Minibinder design against the FAD-binding domain of Picosynechococcus sp. ferredoxin-NADP reductase

Target sequence: KTPFLGKCIENYELVDEGGSGTVRHVTFDISEGDLRYLEGQSIGIIPPGEDKNGKPHKLRLYSIASTRHGDMEDNKTVSLCVRQLEYQDPESGETVYGVCSTYLCNLPVGTDDVKITGPVGKEMLL

Starting binder sequence: DRYVLEPKKVLKKLSKLERALFFNMFNEAVDMEEEGEINFKQLINAVIHILKLMFPDEDIAPRLKVEDGKLIYRDDDGKEEVIIKKKN

Here is the predicted structure of the unmutated complex.
């Protein structure tokens, strides 16, 4: 119900030089919360600020990228692979940026107030 | 959920990681439209952009059409699925 506040401890670019756009590997320390997850589930991230109607943003679901390969600290971290949604809208000619994906891709390491919910969803691996 | 359908045919062509990236972007675009950050036409355009990103080695644009407020994908067998439609 109330989001957990996670701390960004890792955020690095995955797109090679000359590639298009950005995909970031973003890791949160969740050790001070009760969040537990299984490989293949998702977490919600609530971006800061308000939507166009002056209301808090809806959470955005992100598939969890960690856990599959010997993360030695069960329930201590969670990682996401986030491609920044950005494209030039053909009607207006303006670049449209994803609200949450831009927030996450630009998130400084050390940021400690990231609103995290979940997990949700079925395990997507077996 | 009201405007978003599961794009099963598109998903079959994607790896597990590609599916995760696709859904993360797809769901955010839907959420932005629901929040008024973009309108429905912009949502369609966003999803077309996402599909082009996820299929860099083929020109996916000929497999896509927008018809009657729907974004439609045509698979290799010529069978269609609706990816997004406006609820009426």
């Amino acid at each position: 119900k109330t989001p957990f506040l996670g701390k960004c401890i890792e955020n690095y670019e995955l797109v090679d030089e000359g590639g298009s756009g950005t995909v970031r590997h973003v890791t949160f320390d969740i050790s001070e919360g009760d969040l537990r997850y299984l490989e293949g589930q998702s977490i919600g991230i609530i971006p800061p600020g308000e939507d166009k109607n002056g209301k808090p943003h809806k959470l955005r679901l992100y598939s969890i990228a960690s856990t599959r390969h010997g993360d030695m600290e069960d329930n201590k971290t969670v990682s996401l692979c986030v491609r920044q949604l950005e494209y030039q809208d053909p009607e207006s000619g303006e670049t449209v940026y994803g609200v949450c994906s831009t927030y996450l891709c630009n998130l400084p390491v050390g940021t400690d107030d990231v609103k995290i919910t979940g997990p949700v969803g079925k395990e997507m691996l077996l | 959920d009201r405007y978003v359908l599961e794009p099963k045919k598109v998903l079959k062509k994607l790896s597990k990681l590609e599916r995760a990236l696709f859904f993360n972007m797809f769901n955010e675009a839907v959420d932005m439209e629901e929040e008024g950050e973009i309108n429905f036409k912009q949502l369609i355009n966003a999803v077309i952009h996402i599909l082009k990103l996820m299929f860099p080695d083929e020109d996916i644009a000929p497999r896509l059409k927008v018809e009657d407020g729907k974004l439609i994908y045509r698979d290799d067998d010529g069978k269609e699925e609706v990816i997004i439609k406006k609820k009426n």

All structures and binding outcomes here are computed rather than measured.

Trial 1. The binder takes tyrosine in place of Leu17, isoleucine in place of Leu21, glutamine in place of Glu37 and aspartate in place of Ala46. On the target, both leucines touch Cys81, Glu37 touches Lys52, and Ala46 touches Tyr87. This binder is predicted to engage the target far less tightly than the start, which remains the working design. No reliable bound structure emerges to explain why.

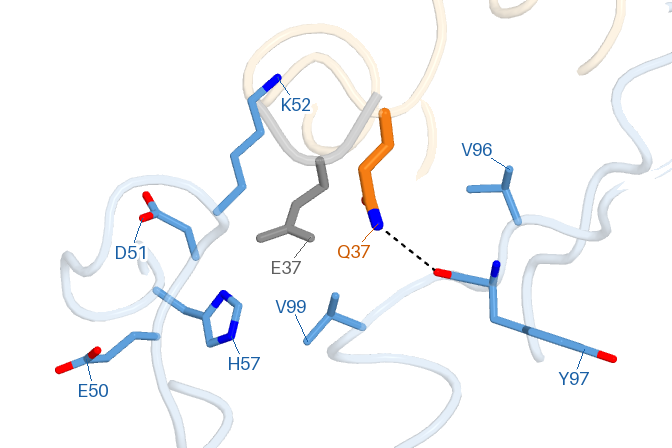
Glutamine (orange) in place of Glu37 (gray), with target residues including Asp51, Lys52 and Val99 (blue). Here and below, any dashes link polar atoms that lie close in one sampled model; the text follows the consensus of the predictions, so the two can differ.

Trial 2. In the binder's second helix, methionine goes in place of Ala20, which grazes target Ser63, and threonine in place of Asp31, which forms a salt bridge with target Lys58 and rests against Arg60. Per the model, the pair probably enhances recognition, and this becomes the working design. Met20 reaches target Ser63, Ala65 and Cys81, while Thr31 keeps only Arg60. Added packing may outweigh the lost bridge, but neither substitution is tested alone.

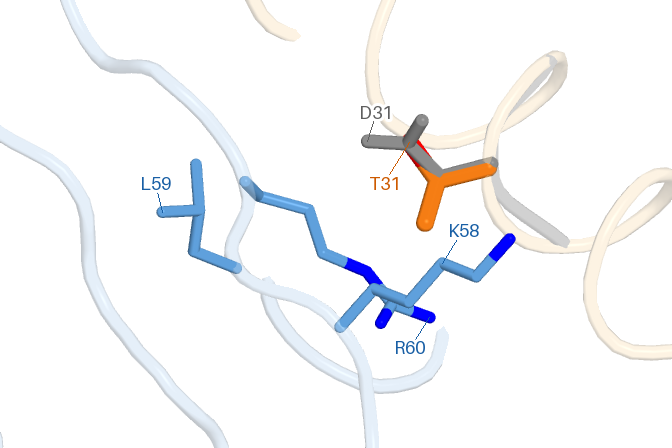
Threonine in place of Asp31, with target Lys58, Leu59 and Arg60.

Trial 3. Tryptophan goes in place of Thr31, beside target Arg60, and asparagine in place of His49, a third-helix residue that touches target Tyr87 and hydrogen-bonds to the Glu86 backbone. The variant is predicted to perform far worse than the working design. Trp31 lies against target Lys58 and Arg60, binder Glu34 loses its bridge to Lys58, and Asn49 misses the backbone bond. Crowding by the indole or asparagine's shorter reach could be responsible.

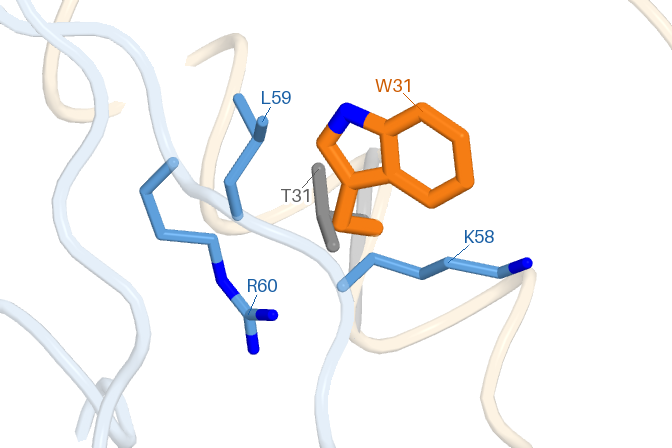
Tryptophan in place of Thr31, with target Lys58, Leu59 and Arg60.

Trial 4. Valine goes in place of Leu5, a loop residue without lasting target contact, and glutamine in place of Asn27, which brushes target Leu61. The computed effect is inconsequential, and neither is kept. Val5 stays out of contact. The longer Gln27 reaches target Arg60 and hydrogen-bonds to the Leu61 backbone, without evident benefit.

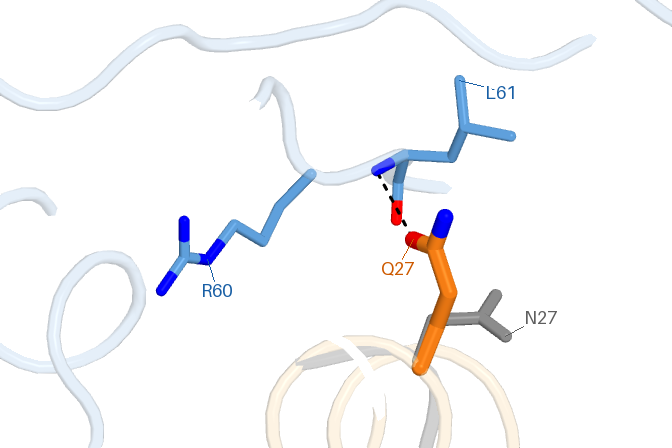
Glutamine in place of Asn27, with target Arg60 and Leu61.

Trial 5. Phenylalanine goes in place of Met25, which touches target Arg83, and alanine in place of Glu35. That glutamate bridges to target Arg60 and hydrogen-bonds to His57 and the Lys58 backbone, but sits near the like-charged Asp51. This binder is expected to engage about as tightly as the working design, which stays. Phe25 adds target Leu85, the Ala35 backbone bonds to target Asn53, and binder Glu37 picks up a bridge to Arg60. These gains, with relief of repulsion, may offset the lost bonds.

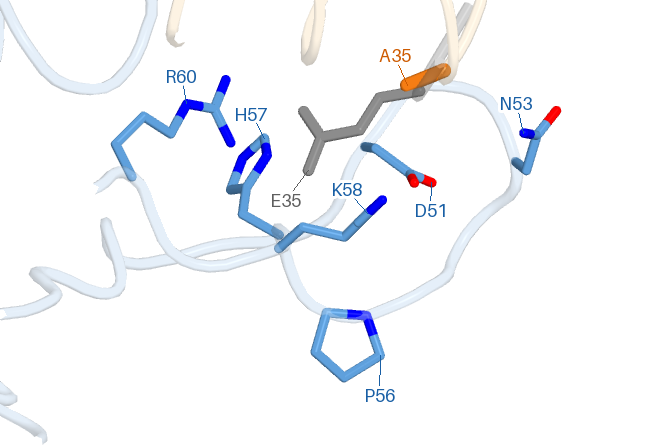
Alanine in place of Glu35, with target Asp51, Asn53, His57, Lys58 and Arg60.

Trial 6. The substitutions are lysine in place of Leu21, glutamine in place of Glu35, alanine in place of Glu37 and phenylalanine in place of Met54. On the target, Leu21 touches Cys81, Glu35 the His57 loop and Arg60, Glu37 Lys52 and Val99, and Met54 just reaches Arg83. Per the model, the set probably impairs recognition severely. Gln35 makes hydrogen bonds but no salt bridge, Ala37 and Phe54 make no stable contact, and Lys21 scarcely meets Cys81. Binder Leu17 and Asn24 also lose Cys81, suggesting that lysine unsettles this patch.

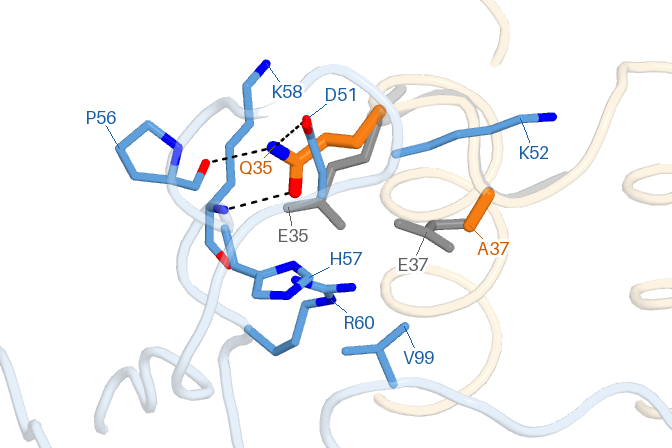
Glutamine in place of Glu35 and alanine in place of Glu37, with target Asp51, Lys52, His57 and Arg60.

Trial 7. Leucine goes in place of Met25, next to target Arg83, and arginine in place of Glu35, the partner of target His57, Lys58 and Arg60. The variant is predicted to perform worse than the working design. Leu25 adds target Leu85, and Arg35 pairs with target Asp51 but gives up His57 and Arg60. A positive charge may sit poorly so near Lys58 and Arg60.

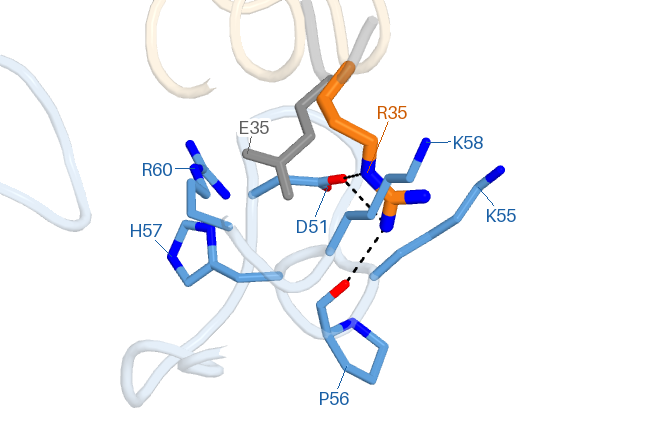
Arginine in place of Glu35, with target Asp51, Pro56, Lys58 and Arg60.

Trial 8. The binder takes aspartate in place of Thr31, glutamate in place of Gly36, asparagine in place of Glu37 and tyrosine in place of Gln42. On the target, Thr31 touches Arg60, Gly36 grazes Lys52, Glu37 meets Lys52 and Val99, and the Gln42 backbone bonds to Tyr87. The computed effect is strongly detrimental. Asp31 and Glu36 bridge to target Lys58 and Lys52 respectively, Tyr42 bonds to target Asp89, and Asn37 disengages. Binder Glu28 loses its Arg60 bridge, so the new contacts may come at the expense of more valuable ones.

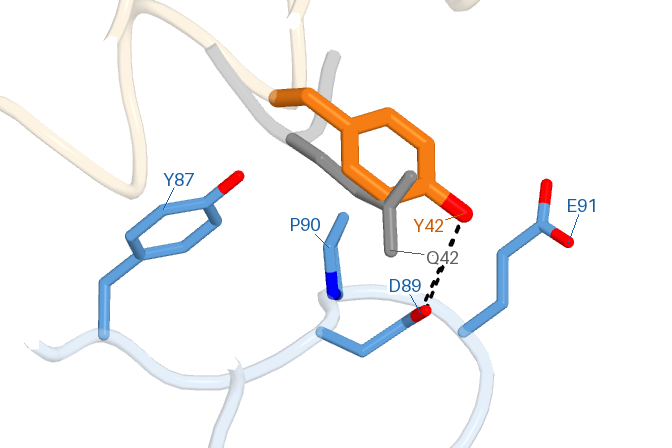
Tyrosine in place of Gln42, with target Tyr87, Asp89 and Pro90.

Trial 9. Threonine goes in place of Ser15, lysine in place of Met20, leucine in place of Phe23 and glycine in place of Ala46. Ser15 has no regular partner; on the target, Met20 touches Ser63, Ala65 and Cys81, Phe23 touches Met124, and Ala46 touches Tyr87. This binder is predicted to engage about as tightly as the working design and is not kept. Thr15 and Leu23 lie free, Lys20 retains only Ser63, and Gly46 skims Tyr87. The lost packing seems dispensable, or is offset by gains such as binder Gln42 bonding to target Asp89.

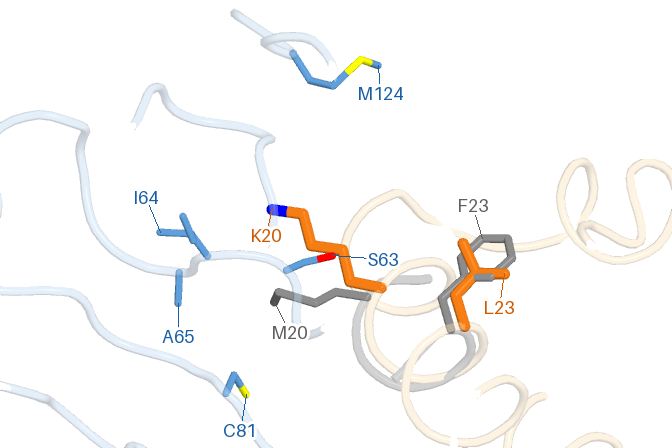
Lysine in place of Met20 and leucine in place of Phe23, with target Ser63, Ala65, Cys81 and Met124.

Trial 10. The substitutions are phenylalanine in place of Leu21, lysine in place of both Glu34 and Glu35, and glycine in place of Ala46. The old residues' target partners include Cys81, Lys58, Arg60 and Tyr87, respectively. Per the model, the set probably impairs recognition. Phe21 adds target Val23 and Arg83, Gly46 nearly leaves Tyr87, Lys34 loses contact, and Lys35 pairs with target Asp51. Reversing two charges beside Lys58 and Arg60 is a plausible cause.

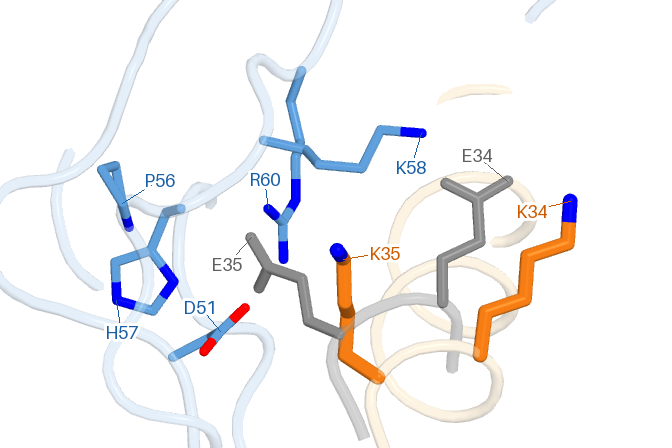
Lysines in place of Glu34 and Glu35, with target Asp51, Lys58 and Arg60.

Trial 11. Leucine goes in place of Met20, which spans target Ser63, Ala65 and Cys81, and glutamate in place of Ala29, which brushes target Leu85. The variant is predicted to perform worse than the working design. Leu20 keeps only Ser63, and Glu29 presses against Leu85. Since Lys20 sheds the same contacts in trial 9 without evident cost, the carboxylate against a nonpolar side chain is the likelier problem.

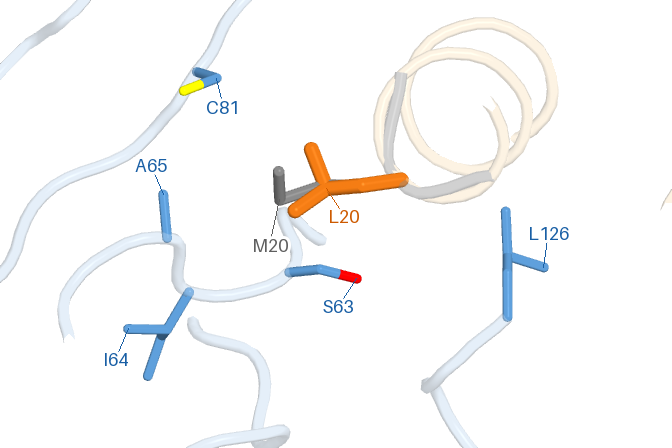
Leucine in place of Met20, with target Ser63, Ala65 and Cys81.

Trial 12. The binder takes glutamate in place of Lys16, isoleucine in place of Leu17, serine in place of Glu28 and aspartate in place of Glu35. Lys16 lies free, Leu17 touches target Cys81, and Glu35 holds the target's His57 loop and Arg60. Glu28 bridges to target Arg60 and hydrogen-bonds to the backbone of Val99, Cys100 and Ser101 and to the Ser101 side chain. The computed effect is strongly detrimental. Glu16 and Ile17 make no lasting contact, Asp35 forms salt bridges but loses the loop hydrogen bonds, and Ser28 hardly reaches the target. Losing the Glu28 network probably matters most.

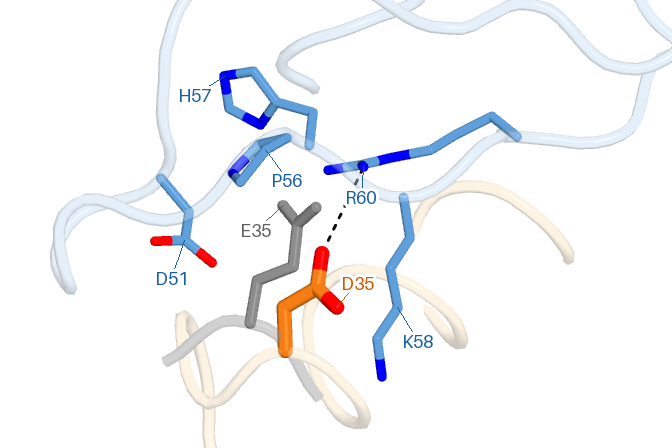
Aspartate in place of Glu35, with target Asp51, His57, Lys58 and Arg60.

Trial 13. Methionine goes in place of Glu35, which bonds to target His57, Lys58 and Arg60, and valine in place of Ile50, which rests on target Leu85. This binder is expected to engage less tightly than the working design. Met35 touches target Asp51 and Lys58 without polar bonds, and Val50 almost loses Leu85. Unlike in trial 5, binder Glu37 supplies no replacement bridge to Arg60, which may explain the difference.

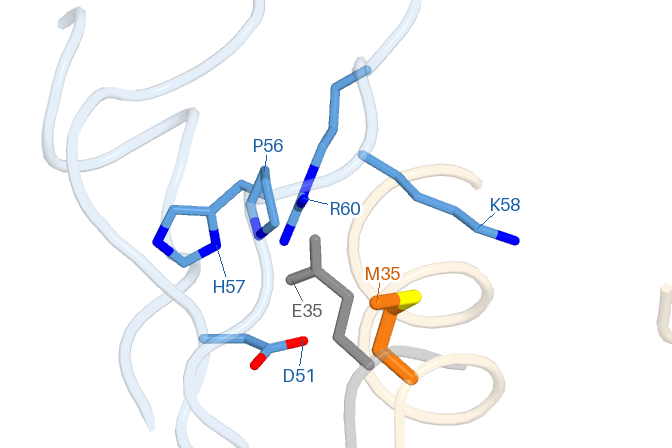
Methionine in place of Glu35, with target Asp51, His57, Lys58 and Arg60.

Trial 14. Phenylalanine goes in place of Ala29, at the edge of target Leu85, and lysine in place of Glu34, which bridges to target Lys58. Per the model, the pair probably impairs recognition. Phe29 nestles among target Leu85, Tyr87, Tyr97 and Gly98, while Lys34 only grazes Lys58. Losing the bridge may outweigh the new packing, though position 29 may also prefer a small residue.

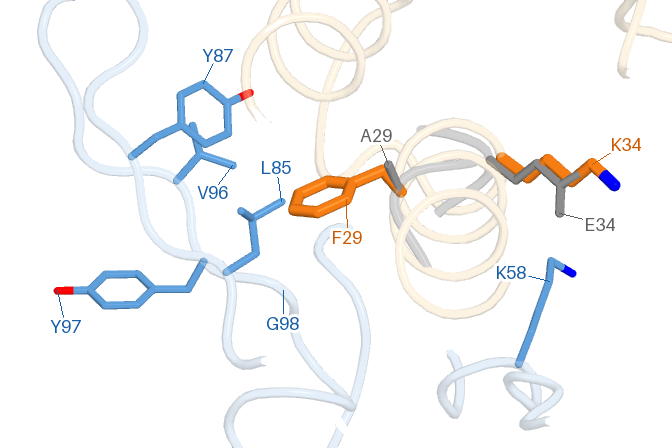
Phenylalanine in place of Ala29 and lysine in place of Glu34, with target Lys58, Leu85, Tyr87 and Tyr97.

Trial 15. Serine goes in place of Asn24, which touches target Tyr62 and bonds to the Ser63 and Cys81 backbones, and glutamine in place of Glu28, the partner of target Arg60 and Val99 through Ser101. The variant is predicted to perform worse than the working design. Ser24 keeps only Tyr62. Gln28 hydrogen-bonds to Arg60 but loses the salt bridge and backbone bonds. Those target residues begin a helical turn, where exposed backbone NH groups probably favor a carboxylate over a neutral amide.

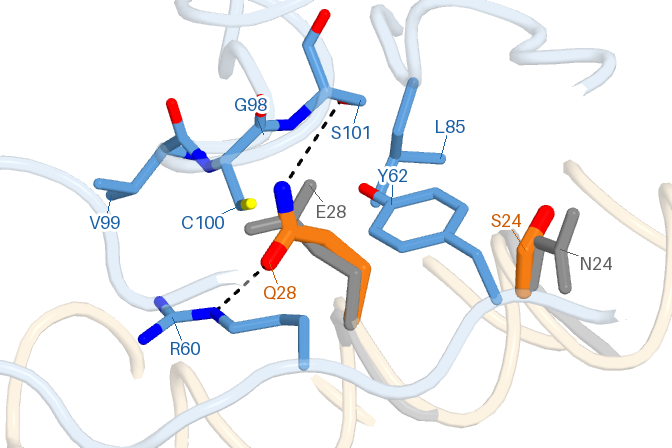
Glutamine in place of Glu28 and serine in place of Asn24, with target Arg60, Tyr62, Val99, Cys100 and Ser101.

Trial 16. Leucine goes in place of Phe23, which touches target Met124, and valine in place of Ala46, which touches target Tyr87. The computed effect is inconsequential, and neither is kept. Leu23 skims target Leu125, and Val46 adds target Leu85. Binder Lys41, Gln42 and Asn45 lose contacts with target Glu91, Tyr87 and Pro90 respectively, suggesting an even trade.

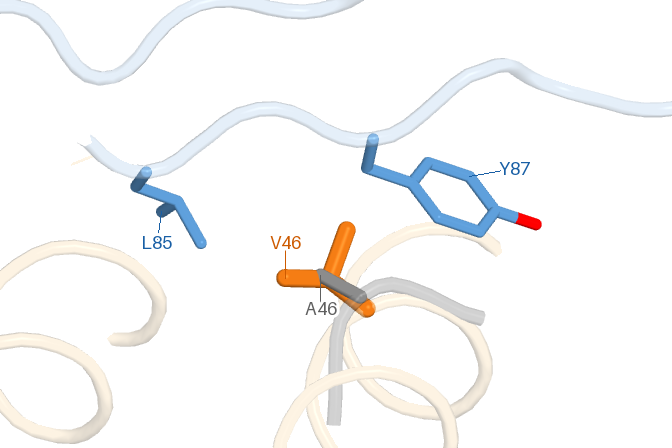
Valine in place of Ala46, with target Leu85 and Tyr87.

Trial 17. Isoleucine goes in place of both Phe23 and Glu28, aspartate in place of Met32 and tyrosine in place of Leu53. On the target, Phe23 touches Met124, Glu28 holds Arg60 and the helical turn, Met32 covers Gly98 and Val99, and Leu53 brushes Arg83. This binder is predicted to engage far less tightly than the working design. Its placement is too uncertain to assign contacts, though removing Glu28 is a plausible cause given trials 12 and 15.

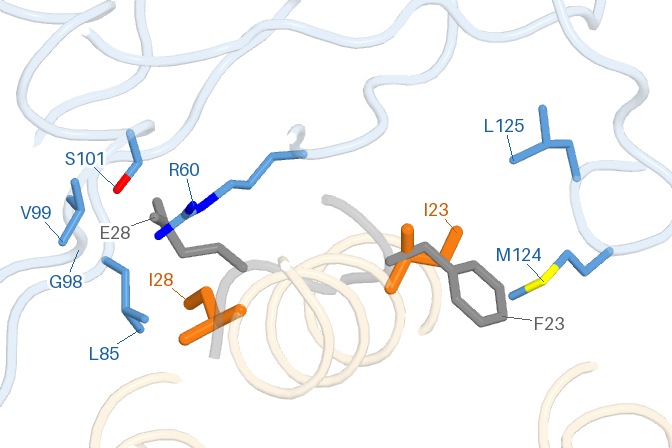
Isoleucines in place of Glu28 and Phe23, overlaid on the working design's pose, with target Arg60, Val99, Ser101 and Met124.

Trial 18. The binder takes leucine in place of Phe23, glutamate in place of Asn24, glutamine in place of Asn27 and glycine in place of Ala46. On the target, Phe23 touches Met124, Asn24 meets Tyr62, Ser63 and Cys81, Asn27 grazes Leu61, and Ala46 touches Tyr87. Per the model, the set probably enhances recognition, and it is carried forward. Glu24 keeps Tyr62 and the Ser63 bond but not Cys81, Gln27 meets target Arg60 and bonds to the Leu61 backbone, and Leu23 and Gly46 make little contact. Only Glu24 is absent from earlier neutral trials, so it or the combination may be responsible; the contacts do not settle which.

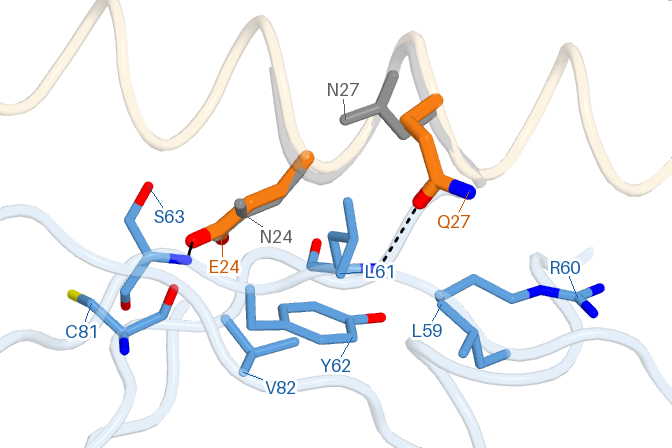
Glutamate in place of Asn24 and glutamine in place of Asn27, with target Arg60, Leu61, Tyr62 and Ser63.

The best design combines trials 2 and 18, carrying Met20, Leu23, Glu24, Gln27, Thr31 and Gly46, and is predicted to bind better than the start.

Final binder sequence: DRYVLEPKKVLKKLSKLERMLFLEMFQEAVTMEEEGEINFKQLINGVIHILKLMFPDEDIAPRLKVEDGKLIYRDDDGKEEVIIKKKN

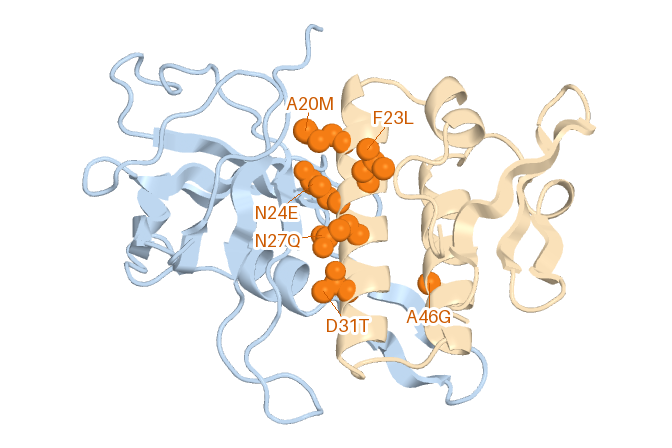
The final complex, with the target pale blue, the binder pale orange and side chains that differ from the start as orange spheres.

The predictions favor an acidic face on the binder's second helix. Glu28 appears central, joining target Arg60 to the turn at Val99 through Ser101, and every variant lacking it fares worse, although always alongside other substitutions. Binder Glu34 and Glu35 complement target Lys58 and Arg60; losing Glu35 is tolerated only in the variant where binder Glu37 takes over its bridge. Along the target strand from Arg60 to Ser63, the favored combination is methionine at binder position 20, threonine at 31, and glutamate and glutamine at 24 and 27, both able to bond to backbone.

Around this polar center, the favored design keeps nonpolar packing from binder Leu21, Met25, Met32 and Ile50 onto target Cys81, Arg83, Val99 and Leu85 respectively, with binder His49 bonding to the target's Glu86 backbone. Binder position 23 tolerates leucine, and 46 accepts glycine, alanine or valine. As far as grouped substitutions can show, the predictions disfavor positive charge at 34 or 35, lysine at 21, tryptophan at 31, larger residues at 29, and extra contacts gained at the cost of the glutamates' existing bonds.